# Designing a minibinder against A-type ATP synthase subunit F

The target is subunit F of an archaeal A-type ATP synthase.

Target sequence: MKIAAICDEDTAVGLKLAGVHEVYVPEDNIRELFNEVTMRDDVGVLFVTENIADYISREIKEYLLQQKDFPIVVEIPGKEKGKPEHMDHISLLIKRAVGVDIERKAL

Starting design: GRRRIRRYRRRFRRFKRLLRRHFPRDAVEDAEDLFDTFIDYLEDDDDDEAEEYLRDALEEYREELDDDDDVENLAVYLILIFIFVMFQLDRNQ

All structures and outcomes here are computed, and none has been tested by experiment.

## The hydrophobic face and its rim

The first mutant, I81F, is predicted to be damaging. Ile81, in the binder's fourth helix, fits against target Ala18, Val20 and Phe47, whereas the phenylalanine version cannot be placed reliably on the target. A rigid ring probably needs more room than this hydrophobic site offers.

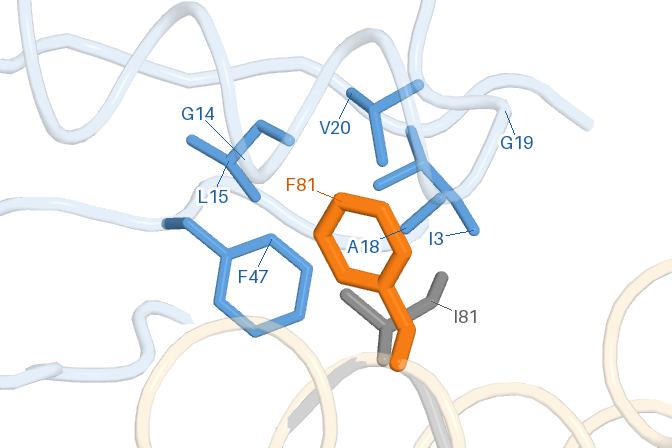
I81F near target Ala18, Val20 and Phe47, with the old side chain gray, the new one orange and target residues blue. Throughout, dashed lines are the polar contacts of just the one model drawn; the discussion ignores those that don't recur across predictions.

L18Y with L58V underperforms the starting design in silico. Binder Leu18, in the first helix, covers target Val74, and Leu58, in the third, meets target Ala18. The mutant's placement is uncertain, and either the bulkier, more polar tyrosine or the shorter valine could be responsible.

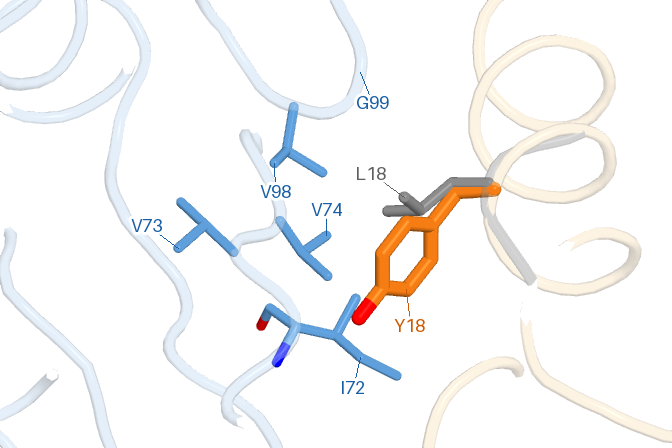
L18Y beside target Ile72, Val73 and Val74.

F82K is predicted to be deleterious. Phe82, on the fourth helix, lies against target Ile76, and no dependable complex emerges once it becomes lysine. The likely cost is trading a broad nonpolar surface for a charge that prefers water.

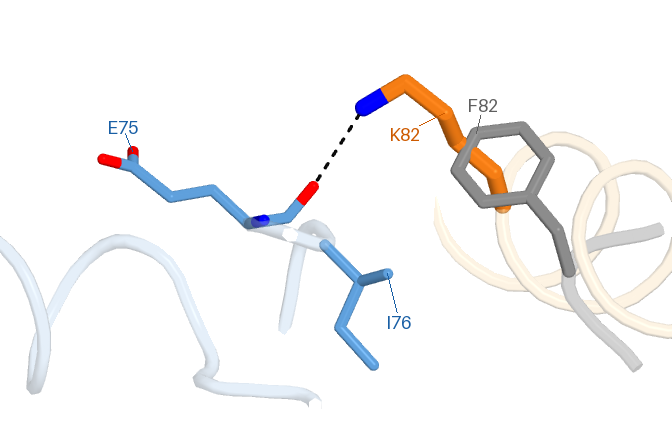
F82K beside target Glu75 and Ile76.

Together, L78N and I81L underperform in silico, leaving the binding mode unresolved. Binder Leu78 originally touches target Val45 and Phe47, next to the site occupied by Ile81. Asparagine brings a polar amide to this greasy patch and leucine moves the branch point at position 81, but their effects cannot be separated.

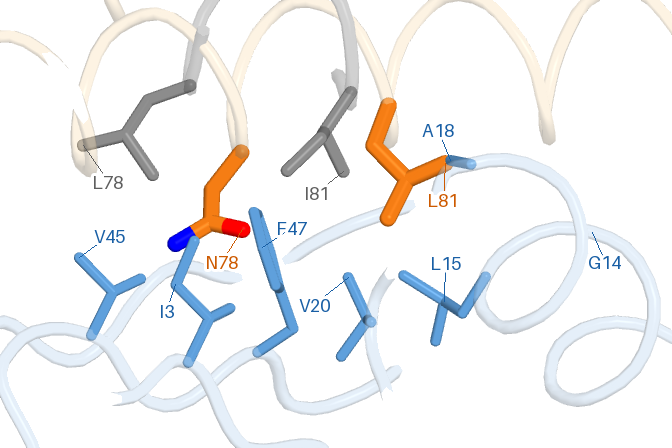
L78N and I81L among target Ala18, Val20, Val45 and Phe47.

For R62Y, the prediction is damaging. From the third helix, Arg62 rests against target Gly19 and hydrogen-bonds to its backbone and to target His21. The mutant has no well-defined position, perhaps because a stiff tyrosine cannot reproduce the reach and multiple donors of arginine.

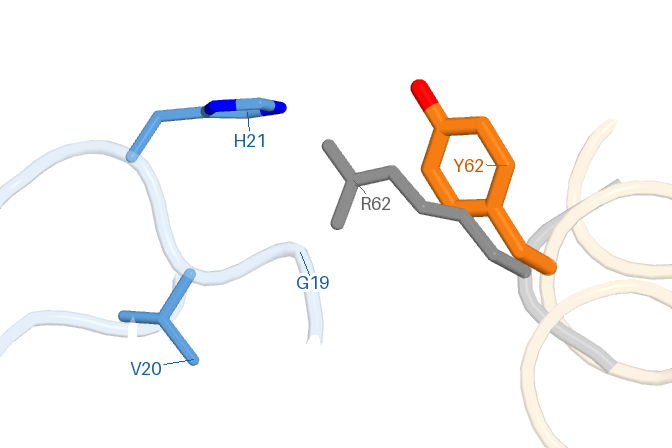
R62Y by target Gly19, Val20 and His21.

The pair F82L and L89I is predicted to be deleterious. Binder Phe82 and Leu89 contact target Ile76 and Gly78 respectively, and the new complex is too uncertain to read. Both substitutions preserve hydrophobicity, which suggests that size or shape matters at one or both positions.

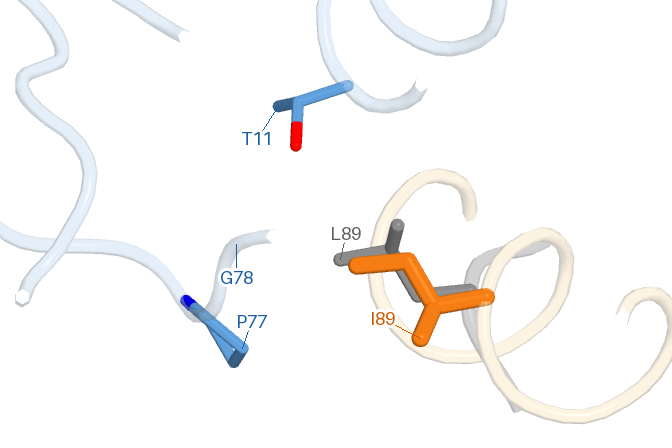
L89I near target Thr11, Pro77 and Gly78.

Y77F underperforms in silico. Tyr77, on the binder's fourth helix, leans on target Ile3 and hydrogen-bonds to the backbone of target Ala18. Phenylalanine lacks the hydroxyl and yields no trustworthy arrangement, so that bond may help seat a ring here in the starting design.

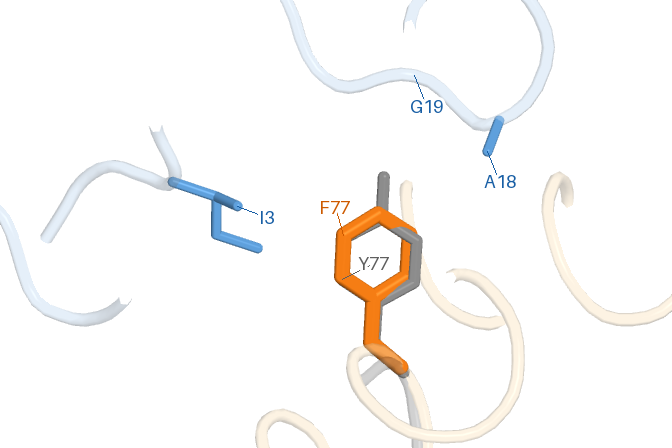
Y77F beside target Ile3, Ala18 and Gly19.

## The flanks, at target Pro77 and Ala18

R11Y is predicted to be neutral and is not kept. In the first helix, tyrosine lies against target Pro77 as arginine did, and binder Leu89 gains a contact with target Asp10. Either a ring or the aliphatic stem of arginine seems able to cover the proline.

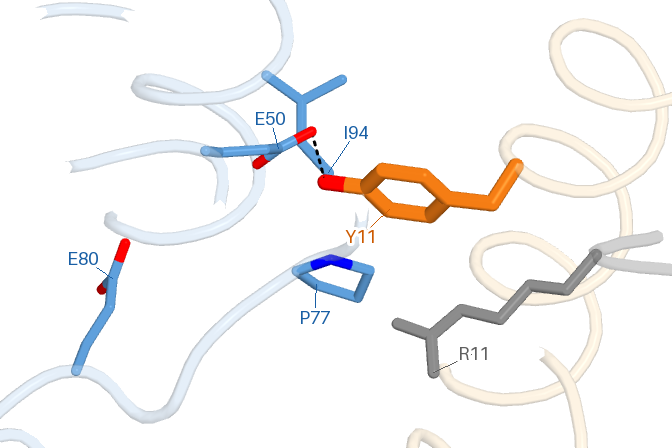
R11Y near target Glu50 and Pro77.

Y77W is predicted to be damaging. The contacts of binder Tyr77 with target Ile3 and Ala18 give way to an uncertain complex. Tryptophan can donate a hydrogen bond, but its larger ring and differently placed donor may not suit this site.

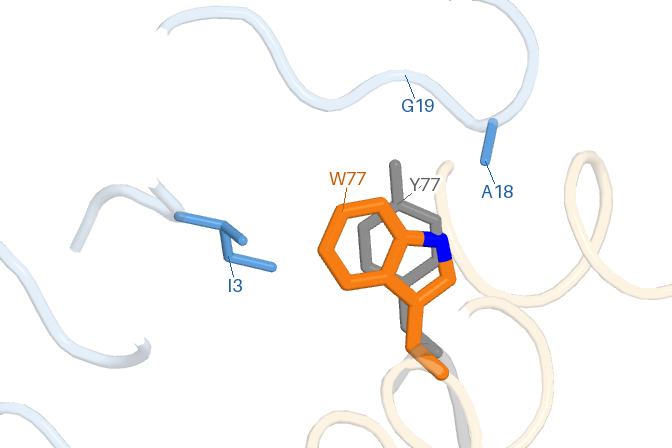
Y77W beside target Ile3, Ala18 and Gly19.

Q88F with L89Q outperforms the starting design in silico by a wide margin and becomes the best design so far. Near the end of the fourth helix, Gln88 had no lasting contact, whereas Phe88 spreads over target Val13, Gly14 and Leu17. Gln89 keeps the leucine's contact with target Gly78 and adds hydrogen bonds to target Thr11 and the Pro77 backbone. The ring plausibly exploits the space left by glycine while the amide satisfies nearby polar groups, though neither substitution is tested alone.

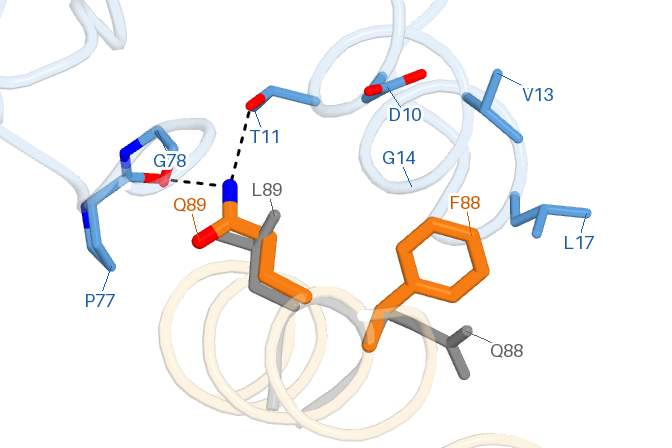
Q88F and L89Q among target Thr11, Val13, Gly14, Leu17, Pro77 and Gly78.

Against this new design, F23H with L58K is predicted to be strongly deleterious. Phe23, in a binder loop, covers target Ile72, and binder Leu58 touches target Ala18. The mutant cannot be positioned with any assurance. Both substitutions put polar groups at nonpolar contacts, so either could contribute.

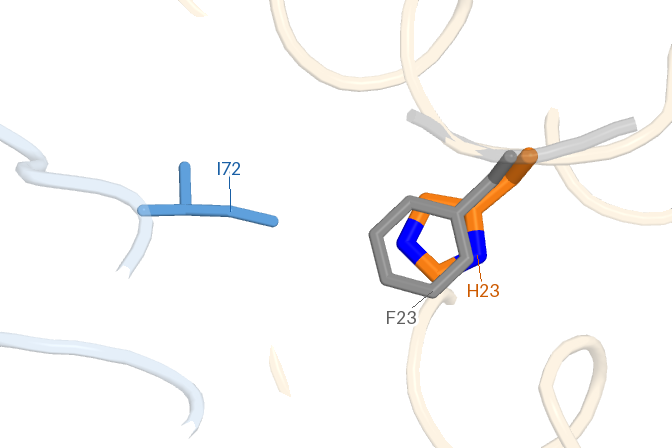
F23H beside target Ile72.

## Around target Phe47 and Leu17

L78A is predicted to be advantageous and is carried forward. Binder Leu78 touched target Val45 and Phe47, while alanine reaches only Val45. Elsewhere, binder Phe23 gains target Phe70, and binder Leu74 gains target Ile3 and Gly44. A smaller side chain may let the surrounding surfaces settle closer while keeping the site nonpolar, which the earlier asparagine did not.

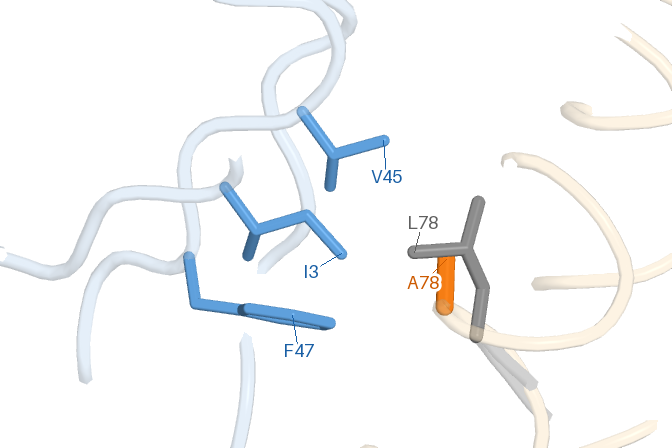
L78A by target Ile3, Val45 and Phe47.

Y77T combined with F84Y is predicted to be tolerated, and the best design so far stands. Binder Thr77 keeps the contact with target Ile3 but loses the hydrogen bond to Ala18. On the same helix, Tyr84 covers target Leu17 and Ala18 as phenylalanine did. The bond is therefore dispensable in this setting. Threonine may avoid the fitting problems of other rings, or the improved interface may be more forgiving than the one in which Y77F and Y77W were tried.

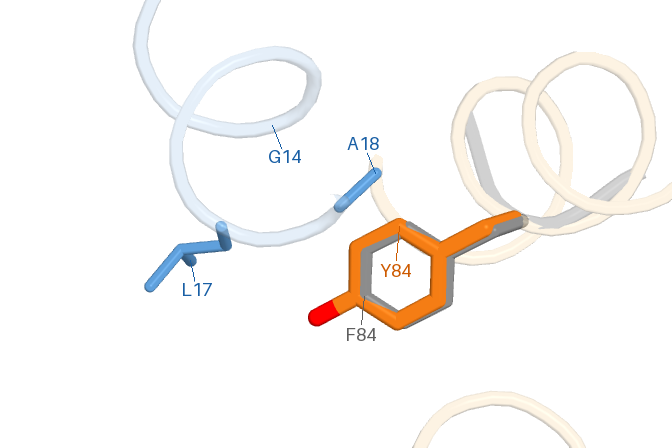
F84Y against target Gly14, Leu17 and Ala18.

F15L with I81V is predicted to be beneficial, giving a new best design so far. In the first helix, Leu15 preserves the phenylalanine's contact with target Val74. Binder Val81 still meets target Ala18, Val20 and Phe47, but gives up a contact with Ile3 that isoleucine had acquired. Both side chains shrink, which may ease the fit, although the contacts show no clear source for the gain.

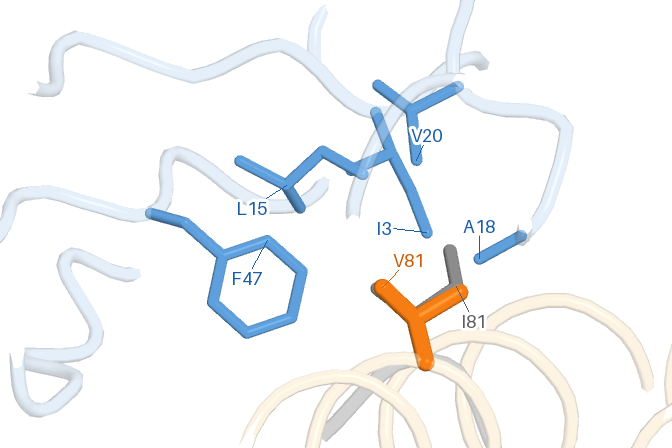
I81V among target Ile3, Leu15, Ala18, Val20 and Phe47.

## The charged edges and the central patch

R11E with F84Y is predicted to be neutral and is set aside. Binder Arg11 by now forms a salt bridge with target Glu50, which glutamate loses while still touching Pro77. Binder Tyr84 retains target Gly14, Leu17 and Ala18. Binder Gln89 loses its bond to the Pro77 backbone, possibly offset by new contacts from binder Phe82 to target Pro77 and binder Val85 to target Ile76.

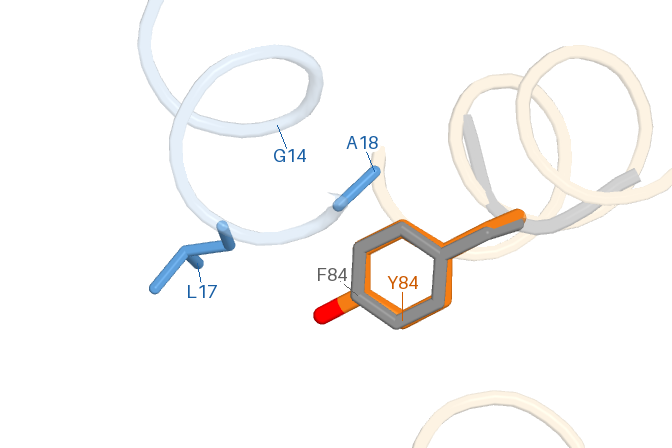
F84Y alongside target Gly14, Leu17 and Ala18.

On its own, R11E is predicted to be tolerated and is not adopted. The salt bridge to target Glu50 and the backbone bond from binder Gln89 again disappear, while binder Glu11 stays on target Pro77 and binder Phe82 joins it. Since reversing the charge costs so little, the salt bridge seems to contribute little. Comparison with the preceding mutant also suggests that the hydroxyl at position 84 hardly matters.

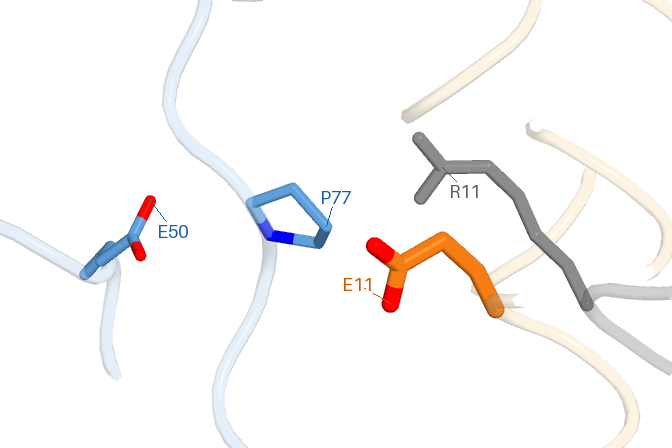
R11E near target Glu50 and Pro77.

The mutant carrying R21E and L65E is predicted to be neutral, so neither substitution stays. Position 21, in the binder's first helix, has no persistent target contact with either side chain. Leu65, in the third, only grazes target Met1, and glutamate makes no lasting contact. Binder Asp69 also loses its hydrogen bond to the Met1 backbone. These peripheral positions probably accept charge because they remain largely in water.

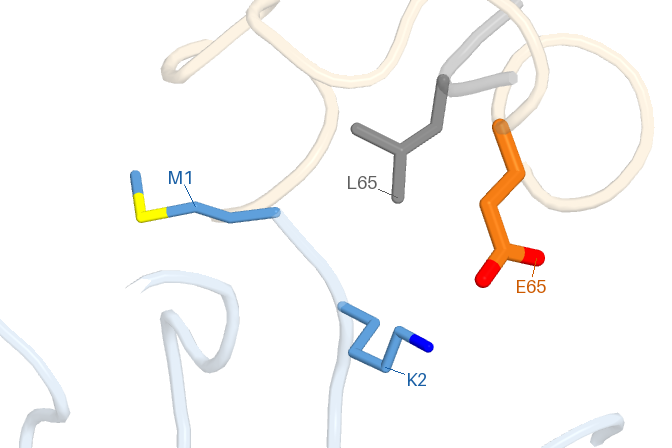
L65E near target Met1 and Lys2.

The reversion V81I is predicted to be neutral, and valine remains. Isoleucine regains target Ile3 alongside Ala18, Val20 and Phe47, while binder Phe82 loses touch with Phe47. Both β-branched residues appear to fit, which points to F15L as the likelier source of the earlier paired gain.

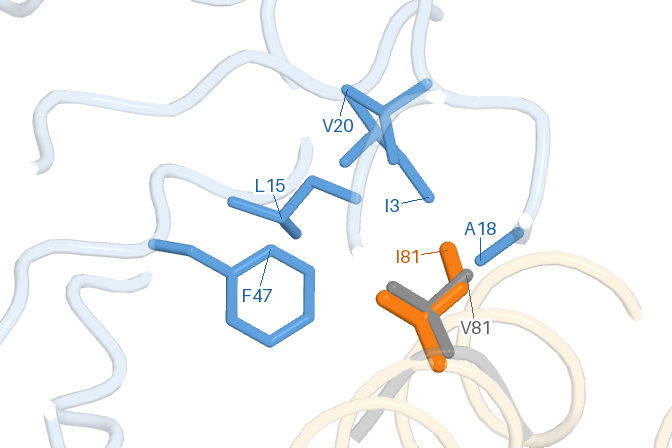
V81I among target Ile3, Leu15, Ala18, Val20 and Phe47.

R11F with Q93D underperforms the best design so far in silico. Binder Phe11 keeps target Pro77 but loses the salt bridge to Glu50. At the binder's C-terminus, Asp93 turns the glutamine's contact with target Lys79 into a salt bridge, and binder Gln89 loses its backbone bond. The same bonds were lost harmlessly with R11E, so the contacts do not explain the decline, and neither substitution can be singled out.

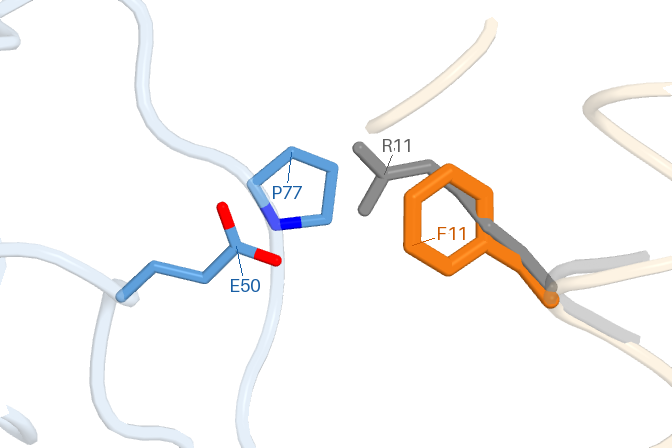
R11F near target Glu50 and Pro77.

## What the target wants from a binder

The best design overall carries F15L, L78A, I81V, Q88F and L89Q, and it outperforms the start in silico by a large margin, with a confidently modelled interface.

Final design: GRRRIRRYRRRFRRLKRLLRRHFPRDAVEDAEDLFDTFIDYLEDDDDDEAEEYLRDALEEYREELDDDDDVENLAVYAILVFIFVMFFQDRNQ

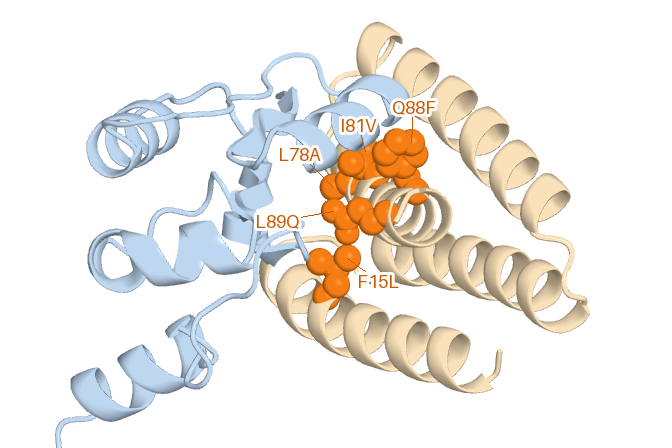
The final complex, with the target pale blue, the binder pale orange and side chains that differ from the start as orange spheres.

The predictions favor a closely fitted hydrophobic face on the binder's fourth helix. Its center needs modest side chains: alanine at 78 against target Val45, and valine or isoleucine at 81 against target Ala18, Val20 and Phe47. Rings belong around that center, with Phe82 by target Ile76 and phenylalanine or tyrosine at 84 over target Leu17. The largest predicted gain comes from pairing Phe88, over target Val13, Gly14 and Leu17, with Gln89, which bonds to target Thr11 and the Pro77 backbone.

At the rim, the predictions favor keeping binder Arg62 for target His21 and tyrosine at 77, where threonine is also tolerated in an improved design. Nonpolar residues at binder positions 15, 18, 23 and 58 cover target Val74, Ile72 and Ala18, though the evidence for these comes largely from paired substitutions.

The changes to avoid are a ring at binder position 81, lysine at 82, tyrosine at 62, phenylalanine or tryptophan at 77, and polar residues at 23 and 58 together. Binder positions 11, 21 and 65 are more permissive, and salt bridges to target Glu50 or Lys79 show no clear predicted benefit.